The starting design was a nanobody modelled against a DUF1987 domain-containing protein from a Betaproteobacteria bacterium. It lay across the target's β-strands, touching them with all three CDR loops and part of its framework.

Target sequence: MKDLFIDATERTPAVRFRAESCELSLEGESYPEDVAAFYGDVIPVLESWSESDAVRIHVLVRLIYINSSSMKALYRIFDILDNGRELGKTVSIRWCYLVDDDVMQELGEDFKDRFPDLDLFLEVVE

Starting nanobody: QVQLQESGGGLVQAGGSLRLSCAASGNILSYGLDGWYRQAPGKEREFVAAIFGPDHTDYADSVKGRFTISRDNAKNTVYLQMNSLKPEDTAVYYCASNFSEYWGQGTQVTVSS

Backbone model:
Amino acid sequence: MKDLFIDATERTPAVRFRAESCELSLEGESYPEDVAAFYGDVIPVLESWSESDAVRIHVLVRLIYINSSSMKALYRIFDILDNGRELGKTVSIRWCYLVDDDVMQELGEDFKDRFPDLDLFLEVVE
Amino acid sequence: QVQLQESGGGLVQAGGSLRLSCAASGNILSYGLDGWYRQAPGKEREFVAAIFGPDHTDYADSVKGRFTISRDNAKNTVYLQMNSLKPEDTAVYYCASNFSEYWGQGTQVTVSS
């Protein structure tokens, strides 16, 4: 597995994956000009984690905006995580949303409903 | 910049207890994943414990039931209470903060039989 560090831009979140500790974070806004190009760097890292001997992953999602095409990529990411859990890995996901952000709160609840076996917990911040 | 300082390590007899502390200088956001790792000589660093929410912790199987991680956000400090220590717990213990962006220098724990 290989580390991945992508700095945030106005249109793309910061992405950090630390292979040694198996930690993933996505923070910021996601409406990239080319969704496939941006997430095409991210998804293979998680596929490699799923296929590896790693026994856990800890995930932070702290998005303040996401468009519909990015949402498809996030569903793919969560599908990979759920497949890893199905293989016996420990997967813990912290979905953070701002106190007044009903949209991101509801989206987090939708992901929790879509992936009921994942240990996804929602946490309000600020 | 954020710097982490571990303390509380030392020599202890098997069955004993130690409490490790990890104090952060600077502002670490409360959303971060805080954790403890350890490295024995000639081995890879391994996961020990993590805390990433008030009620959400994770432990390596080898320490579950014996070690407890906790966090005091007001003091910017993470703790590892280690009970029922075994010689195989001998290692340098490192704290990590903010999804392992920041690491301390480590503190030696030696458990004699």
């Amino acid at each position: 597995m290989k580390d991945l560090f992508i700095d945030a831009t106005e249109r793309t979140p910061a992405v950090r994956f630390r292979a040694e500790s198996c930690e993933l974070s996505l923070e910021g806004e996601s409406y990239p000009e080319d969704v496939a190009a941006f997430y095409g760097d991210v998804i293979p890292v998680l596929e490699s984690w799923s296929e590896s001997d790693a026994v856990r992953i800890h995930v932070l999602v702290r998005l303040i905006y996401i468009n519909s095409s990015s949402m498809k990529a996030l569903y793919r990411i969560f599908d990979i995580l759920d497949n890893g859990r199905e293989l016996g890995k420990t997967v813990s996901i912290r979905w953070c949303y701002l106190v007044d952000d009903d949209v991101m709160q509801e989206l987090g609840e939708d992901f929790k409903d879509r992936f009921p076996d994942l240990d996804l917990f929602l946490e309000v911040v600020e | 910049q954020v710097q982490l300082q571990e303390s509380g390590g030392g020599l202890v007899q098997a069955g004993g207890s130690l409490r490790l502390s990890c104090a952060a200088s600077g502002n670490i956001l409360s959303y971060g994943l805080d954790g403890w790792y350890r490295q024995a000589p000639g081995k890879e660093r391994e996961f020990v414990a993590a805390i990433f929410g008030p009620d959400h912790t994770d432990y390596a199987d080898s320490v579950k039931g014996r070690f407890t991680i906790s966090r005091d956000n007001a003091k910017n400090t993470v703790y590892l209470q280690m009970n029922s220590l075994k010689p195989e717990d001998t290692a340098v213990y490192y704290c990590a903060s903010n999804f392992s962006e920041y690491w301390g220098q480590g503190t030696q724990v030696t458990v004699s039989s």

Residues are numbered sequentially along each chain, not by an antibody scheme. The binder's CDR1 reached target Arg62 and Arg94, CDR2 covered Arg56, His58 and Phe121, and CDR3 lay between Arg16 and Leu60. Framework Arg45 paired with target Glu20 in an adjoining loop.

All structures and outcomes here were predicted by computer, and none was measured. Each variant was compared with the parent sequence, meaning the best design up to that point.

## Variant 1: D58F/Y59T/S100V

In the binder's CDR2, Asp58 formed a salt bridge with target Arg56 and a hydrogen bond with target His58, while Tyr59 grazed Arg56. Ser100 in CDR3 hydrogen-bonded to target Glu23. With all three replaced, computed binding went down sharply, and no reliable pose emerged. Losing polar partners in two loops was a plausible cause.

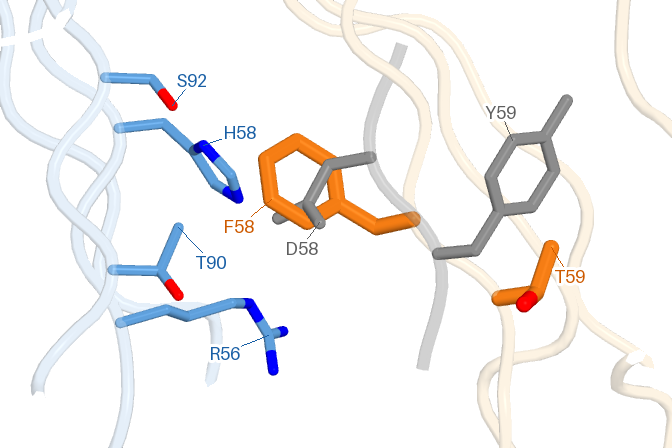
D58F and Y59T near target Arg56 and His58, with old side chains gray, new ones orange and target residues blue. Only one of the repeated predictions is pictured each time, with dashes for its possible hydrogen bonds; some don't hold up in repeat predictions, and the text doesn't count them.

## Variant 2: S30R/S100G/E101L

Binder Ser30 only brushed target Arg94, whereas Ser100 bonded to target Glu23 and Glu101 paired with target Arg16. Predicted affinity was far lower, with no dependable placement. Glycine and leucine could not reproduce those CDR3 side-chain bonds, although no single substitution could be blamed.

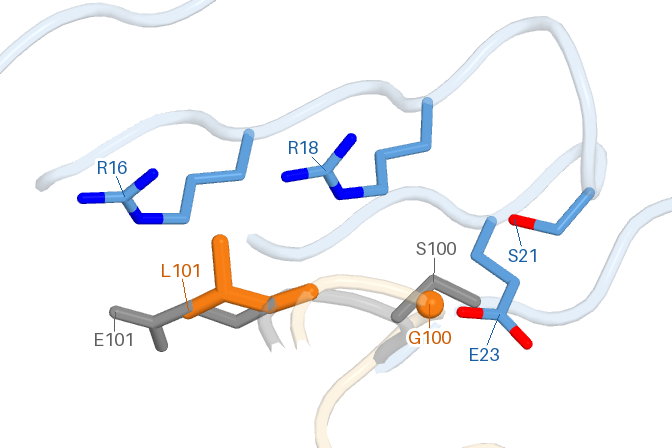
S100G and E101L beside target Arg16, Arg18 and Glu23.

## Variant 3: Y31S

Tyr31 in CDR1 rested against target Arg62, and its backbone bonded to target Arg94. Serine left computed binding essentially unchanged, and the parent sequence stayed. The small side chain hardly reached either arginine, suggesting that the ring contributed little at this stage.

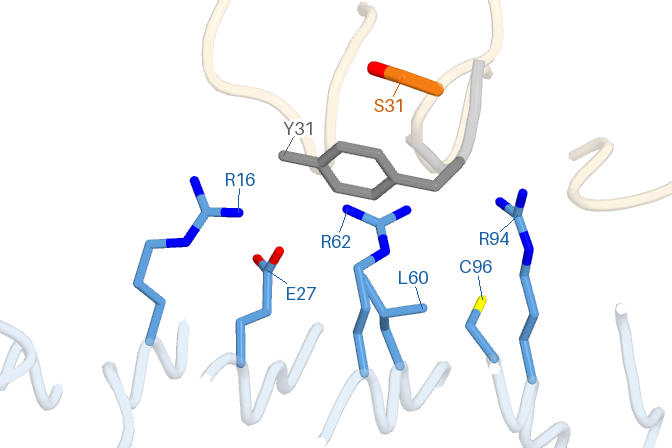
Y31S near target Arg62 and Arg94.

## Variant 4: H56L

The binder's His56, in CDR2, leaned on target Phe121. Predicted affinity was lower with leucine, and the pose was uncertain. A flat, polar ring may have suited this spot better than a branched hydrocarbon.

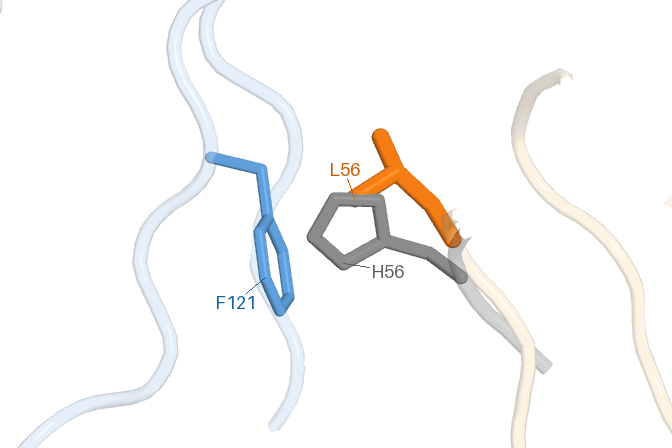
H56L next to target Phe121.

## Variant 5: F52L

Phe52 in CDR2 pressed against target His58, Ser92 and Phe121. Computed binding went up, and F52L entered the parent sequence. Leucine kept the His58 and Phe121 contacts and gained a backbone hydrogen bond to target Arg94, while binder Pro54 reached target Glu123. The smaller hydrophobic group probably let the loop settle closer.

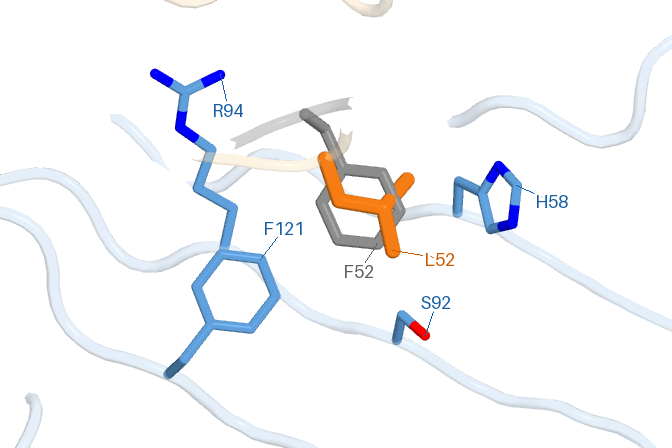
F52L among target His58, Ser92, Arg94 and Phe121.

## Variant 6: L52I

Binder Leu52, with its packing on target His58 and Phe121 and its backbone bond to Arg94, was exchanged for its isomer. Predicted affinity came out lower. Isoleucine touched the same three residues as the original phenylalanine and likewise lacked the Arg94 bond. Branching next to the backbone may have hindered the closer fit.

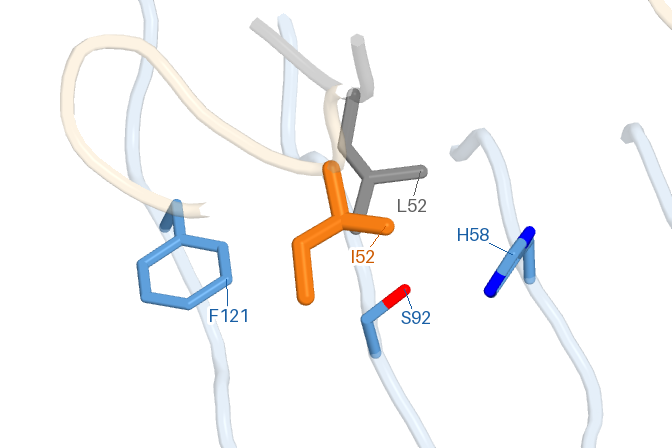
L52I beside target His58, Ser92 and Phe121.

## Variant 7: G32K/A50L/Y59W

Binder Gly32, Ala50 and Tyr59 made only glancing contact with target Arg94, His58 and Arg56, respectively. Enlarging all three sent computed binding down steeply. Lys32 lay against target Arg94 and Glu123, Leu50 met His58, and the Trp59 backbone bonded to Arg56. However, the nanobody shifted, and its Leu33 and Tyr37 lost packing, so the added bulk seemed to displace existing contacts.

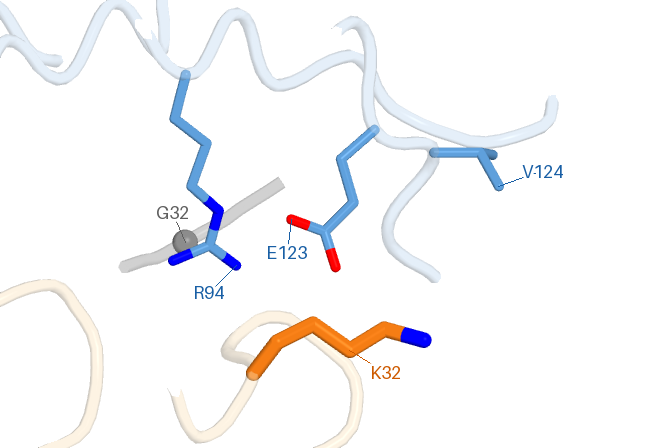
G32K near target Arg94, Glu123 and Val124, with the two binders superimposed.

## Variant 8: P54E

Pro54 in CDR2 sat against target Glu123. Glutamate gave a higher predicted affinity and was carried forward. Its backbone hydrogen-bonded to Glu123, even though binder Asp55 now also lay near that negative charge. Proline has no backbone NH to donate, so the gain may have come from the main chain more than the acidic side chain.

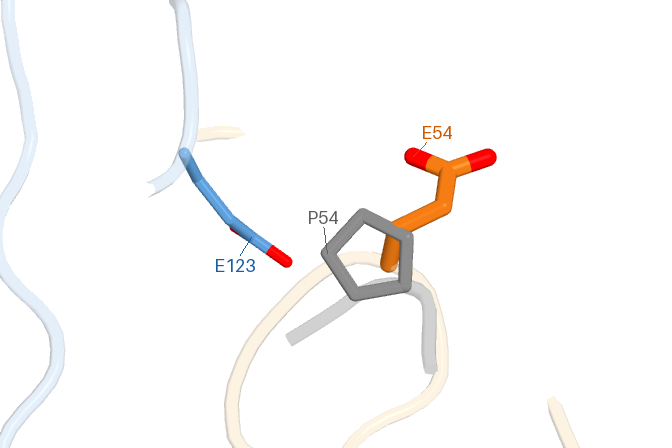
P54E next to target Glu123.

## Variant 9: F99Y

Phe99 in CDR3 lay across target Glu23, Leu24, Ser25 and Leu60, with a backbone bond to Arg18. Adding a hydroxyl made computed binding go down. Tyrosine kept the backbone bond but lost touch with Leu24 and Ser25, perhaps because the site had little room for a longer, more polar ring.

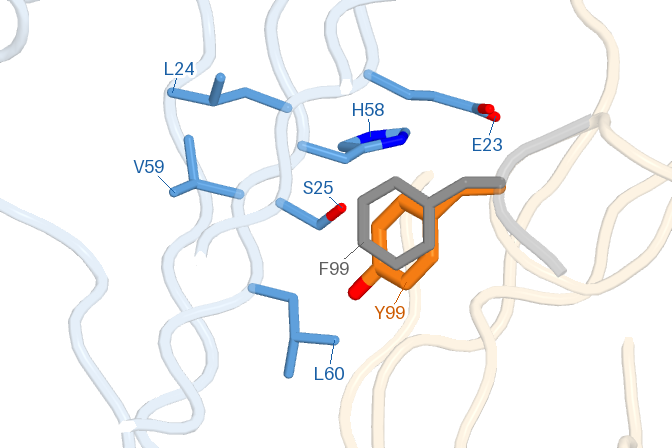
F99Y over target Glu23, Leu24, Ser25 and Leu60.

## Variant 10: D58I

Binder Asp58, the partner of target Arg56 and His58, was now changed alone. Predicted affinity was much lower, and the nanobody could not be placed with confidence. Isoleucine could supply neither the salt bridge nor the hydrogen bond, which pointed to a need for the carboxylate and fitted variant 1.

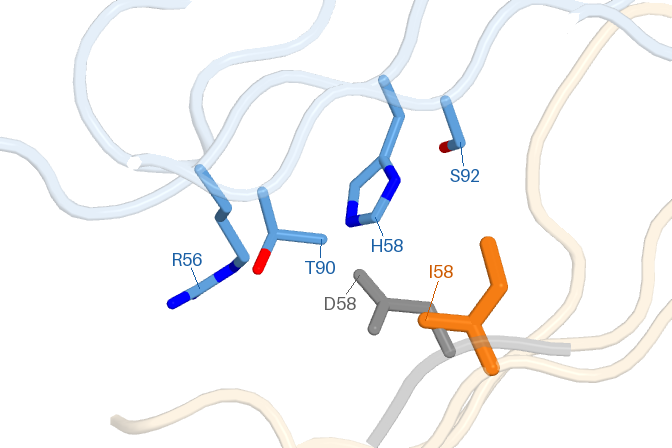
D58I beside target Arg56 and His58.

## Variant 11: G32R/L33G/N98D

In CDR1, Gly32 skimmed target Arg94 and Leu33 rested on target Glu23 and His58. Asn98 in CDR3 scarcely met target Arg16. Computed binding went up, and all three substitutions joined the parent sequence.

Arg32 formed a salt bridge with target Glu27 and lay on Leu60, despite the like charge of target Arg16 nearby. Binder Tyr31 also reached Glu27 and Leu60, while Gly33 and Asp98 made no lasting contact. Removing the leucine may have let CDR1 rearrange, but the individual contributions were not separated.

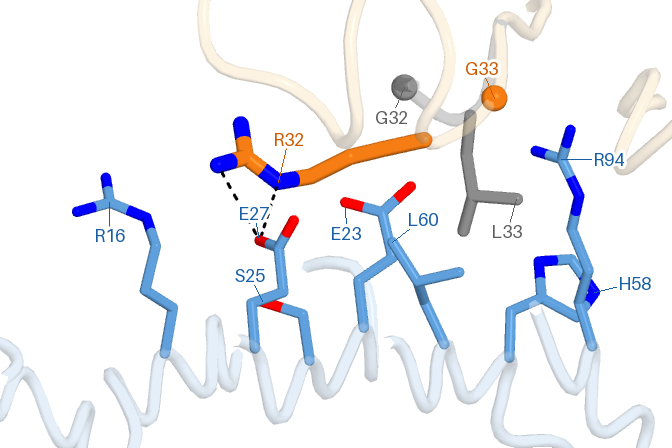
G32R and L33G near target Glu23, Glu27, His58 and Leu60.

## Variant 12: R32H/S100Y/E101Y

Binder Arg32 paired with target Glu27, Ser100 bonded to target Glu23, and Glu101 now bridged target Arg16 and Arg18. A large drop in predicted affinity followed their replacement. His32 only grazed target Arg62 and Arg94, and the tyrosines merely rested on the old CDR3 partners. Ring packing apparently could not replace the polar bonds.

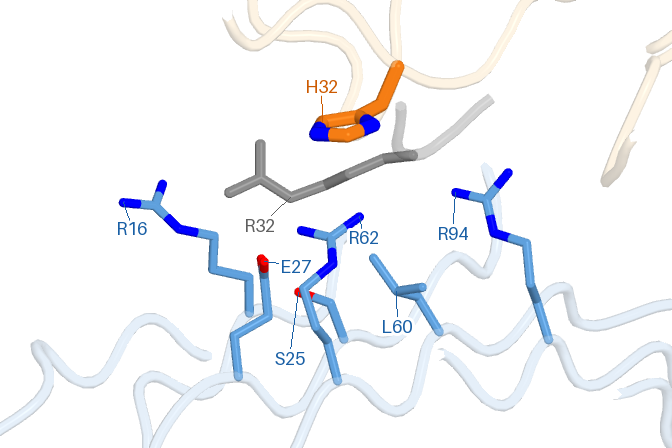
R32H near target Glu27, Arg62 and Arg94.

## Variant 13: G53D

Gly53 in CDR2 lay just within reach of target Arg94, Phe121 and Glu123. With aspartate, computed binding went down a long way. The new side chain met Phe121 but put a negative charge beside Glu123, and the bonds from binder Glu54 to Glu123 and binder His56 to target Asp119 disappeared. Repulsion, crowding or lost glycine flexibility could each have disturbed the loop.

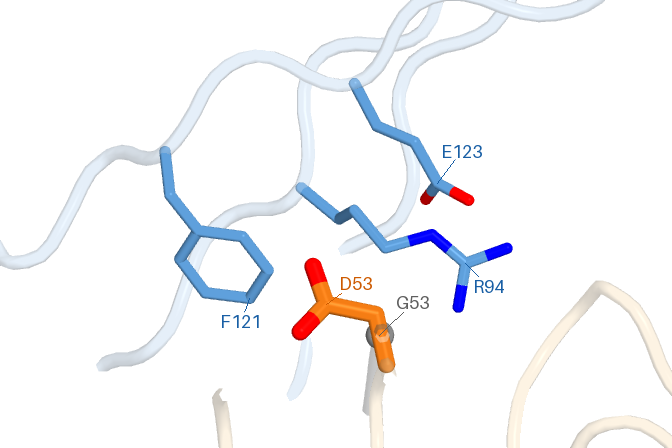
G53D among target Arg94, Phe121 and Glu123.

## Variant 14: R32E

This substitution reversed the charge of binder Arg32, which contacted target Glu27 and Leu60. Predicted affinity was lower. Glu32 found salt bridges with target Arg62 and Arg94, and binder Asp98 found one with Arg16, but binder Tyr31 lost its hold on Glu27, Leu60 and Arg62. The new ion pairs seemed to be worth less than the arrangement that arginine supported.

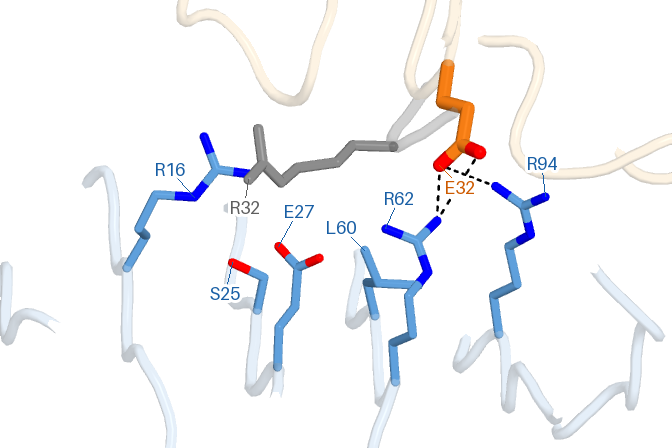
R32E near target Glu27, Leu60, Arg62 and Arg94.

## Variant 15: Y31K/R32W/F99E

Binder Tyr31 and Arg32 both engaged target Glu27, and both shared target Leu60 with Phe99. Computed binding went down heavily, leaving no trustworthy pose. The packing around Leu60 was probably disrupted, and Glu99 would have brought a negative charge close to target Glu23.

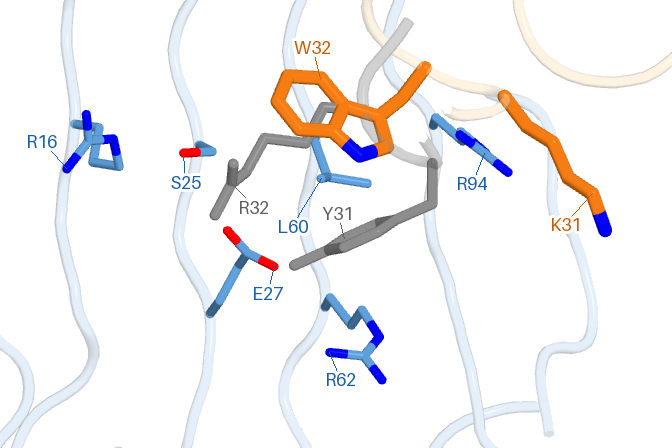
R32W and Y31K near target Glu27 and Leu60, with the two binders superimposed.

## Variant 16: R32G/L52F/S100G

Binder Arg32 paired with target Glu27, Leu52 contacted target His58 and Arg94, and Ser100 bonded to target Glu23. The first two reverted to their starting residues, and the third became glycine. Predicted affinity was far lower, and the placement was unreliable. Each CDR stood to lose a polar bond, so the cause may have been shared.

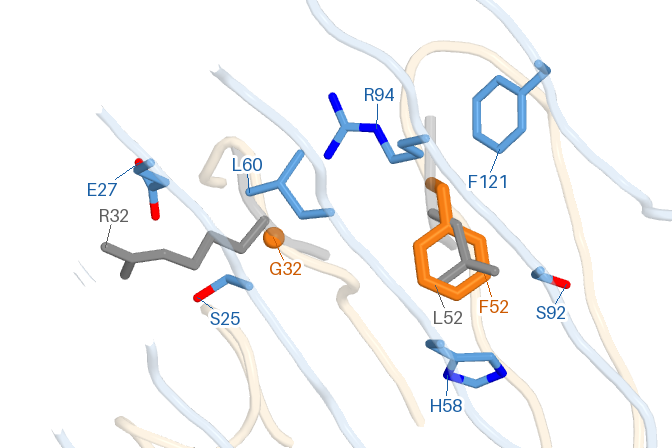
L52F and R32G near target Glu27, His58, Leu60 and Arg94.

## Variant 17: F99V

The binder's Phe99 covered target Glu23, Ser25, His58 and Leu60. Valine brought computed binding down drastically. The nanobody adopted a different pose, with Val99 against the target's Tyr31 and Tyr65 and its backbone bonded to target Tyr65 and Asn67. Valine was probably too small to anchor the original site.

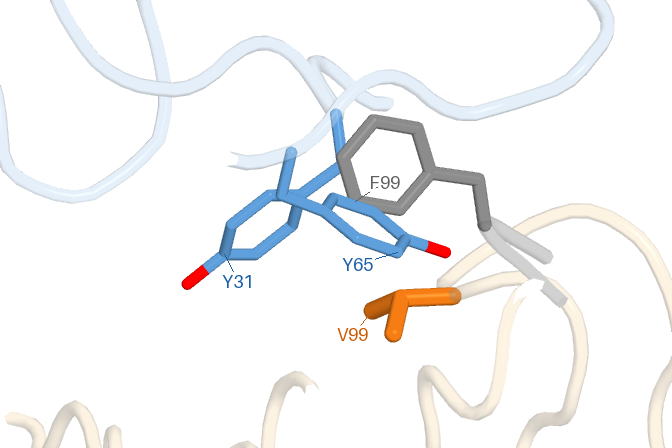
F99V beside target Tyr31 and Tyr65, with the two binders superimposed.

## Variant 18: L52N

Binder Leu52, resting on target His58 and backbone-bonded to Arg94, gave way to a polar residue of similar size. Predicted affinity was much lower, with no convincing pose. Size alone appeared insufficient, possibly because burying an amide here cost its bonds to water.

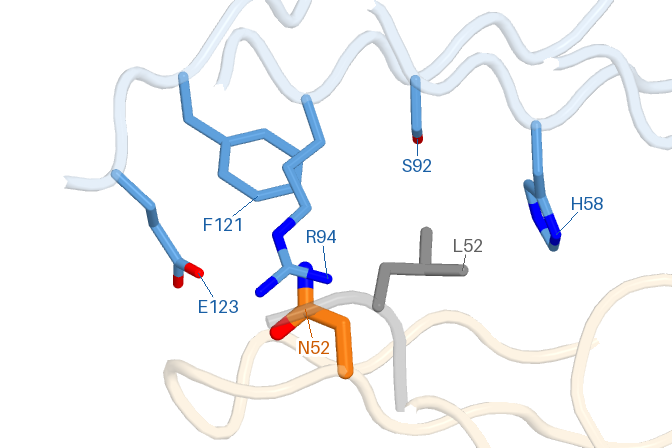
L52N near target His58, Arg94 and Phe121, with the two binders superimposed.

## Variant 19: L52Y

The same leucine, lying between target His58 and Arg94, became tyrosine. Computed binding went down markedly. Tyr52 touched both residues and hydrogen-bonded to target Glu23, but the backbone bond to Arg94 was gone, as was some packing by binder Tyr31 and Asp58. The larger ring may have wedged the surfaces apart.

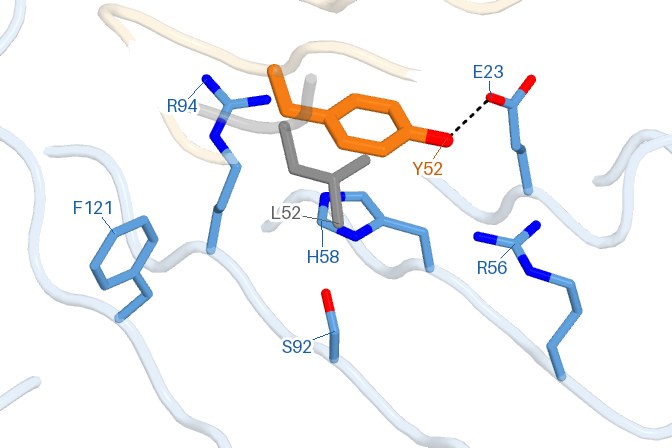
L52Y among target Glu23, His58 and Arg94.

## The final design and what the predictions favor

The best design overall was variant 11, carrying G32R/L33G/F52L/P54E/N98D. Its interface was modelled with confidence, and its predicted affinity was far higher than that of the starting design.

Final nanobody: QVQLQESGGGLVQAGGSLRLSCAASGNILSYRGDGWYRQAPGKEREFVAAILGEDHTDYADSVKGRFTISRDNAKNTVYLQMNSLKPEDTAVYYCASDFSEYWGQGTQVTVSS

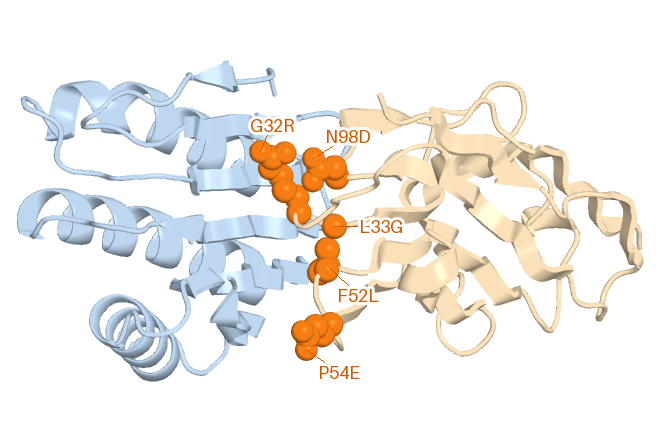
The whole final complex, with the target pale blue, the binder pale orange and side chains that differ from the start as orange spheres.

The predictions favored closely fitted hydrophobic side chains around target His58 and Leu60. Binder position 99 did best with phenylalanine, ahead of tyrosine and valine. Position 52 did best with leucine, which allowed a backbone bond to target Arg94 where the aromatic, β-branched and polar alternatives showed none.

Around this core, the predictions favored matched polar partners: binder Asp58 for target Arg56 and His58, and binder Arg32, alongside Tyr31, for target Glu27. Ser100 facing target Glu23 and Glu101 facing target Arg16 and Arg18 also looked worth keeping, though neither was changed alone. Near target Phe121 and Glu123, the preferred CDR2 had glycine at 53, glutamate in place of proline at 54, and histidine at 56.

The changes to avoid, by these predictions, were hydrophobic replacements for the binder's polar anchors, an acid at position 32 or 53, and added bulk at several close-lying positions at once. New contacts tended to disappoint when they came at the expense of those the loops already made.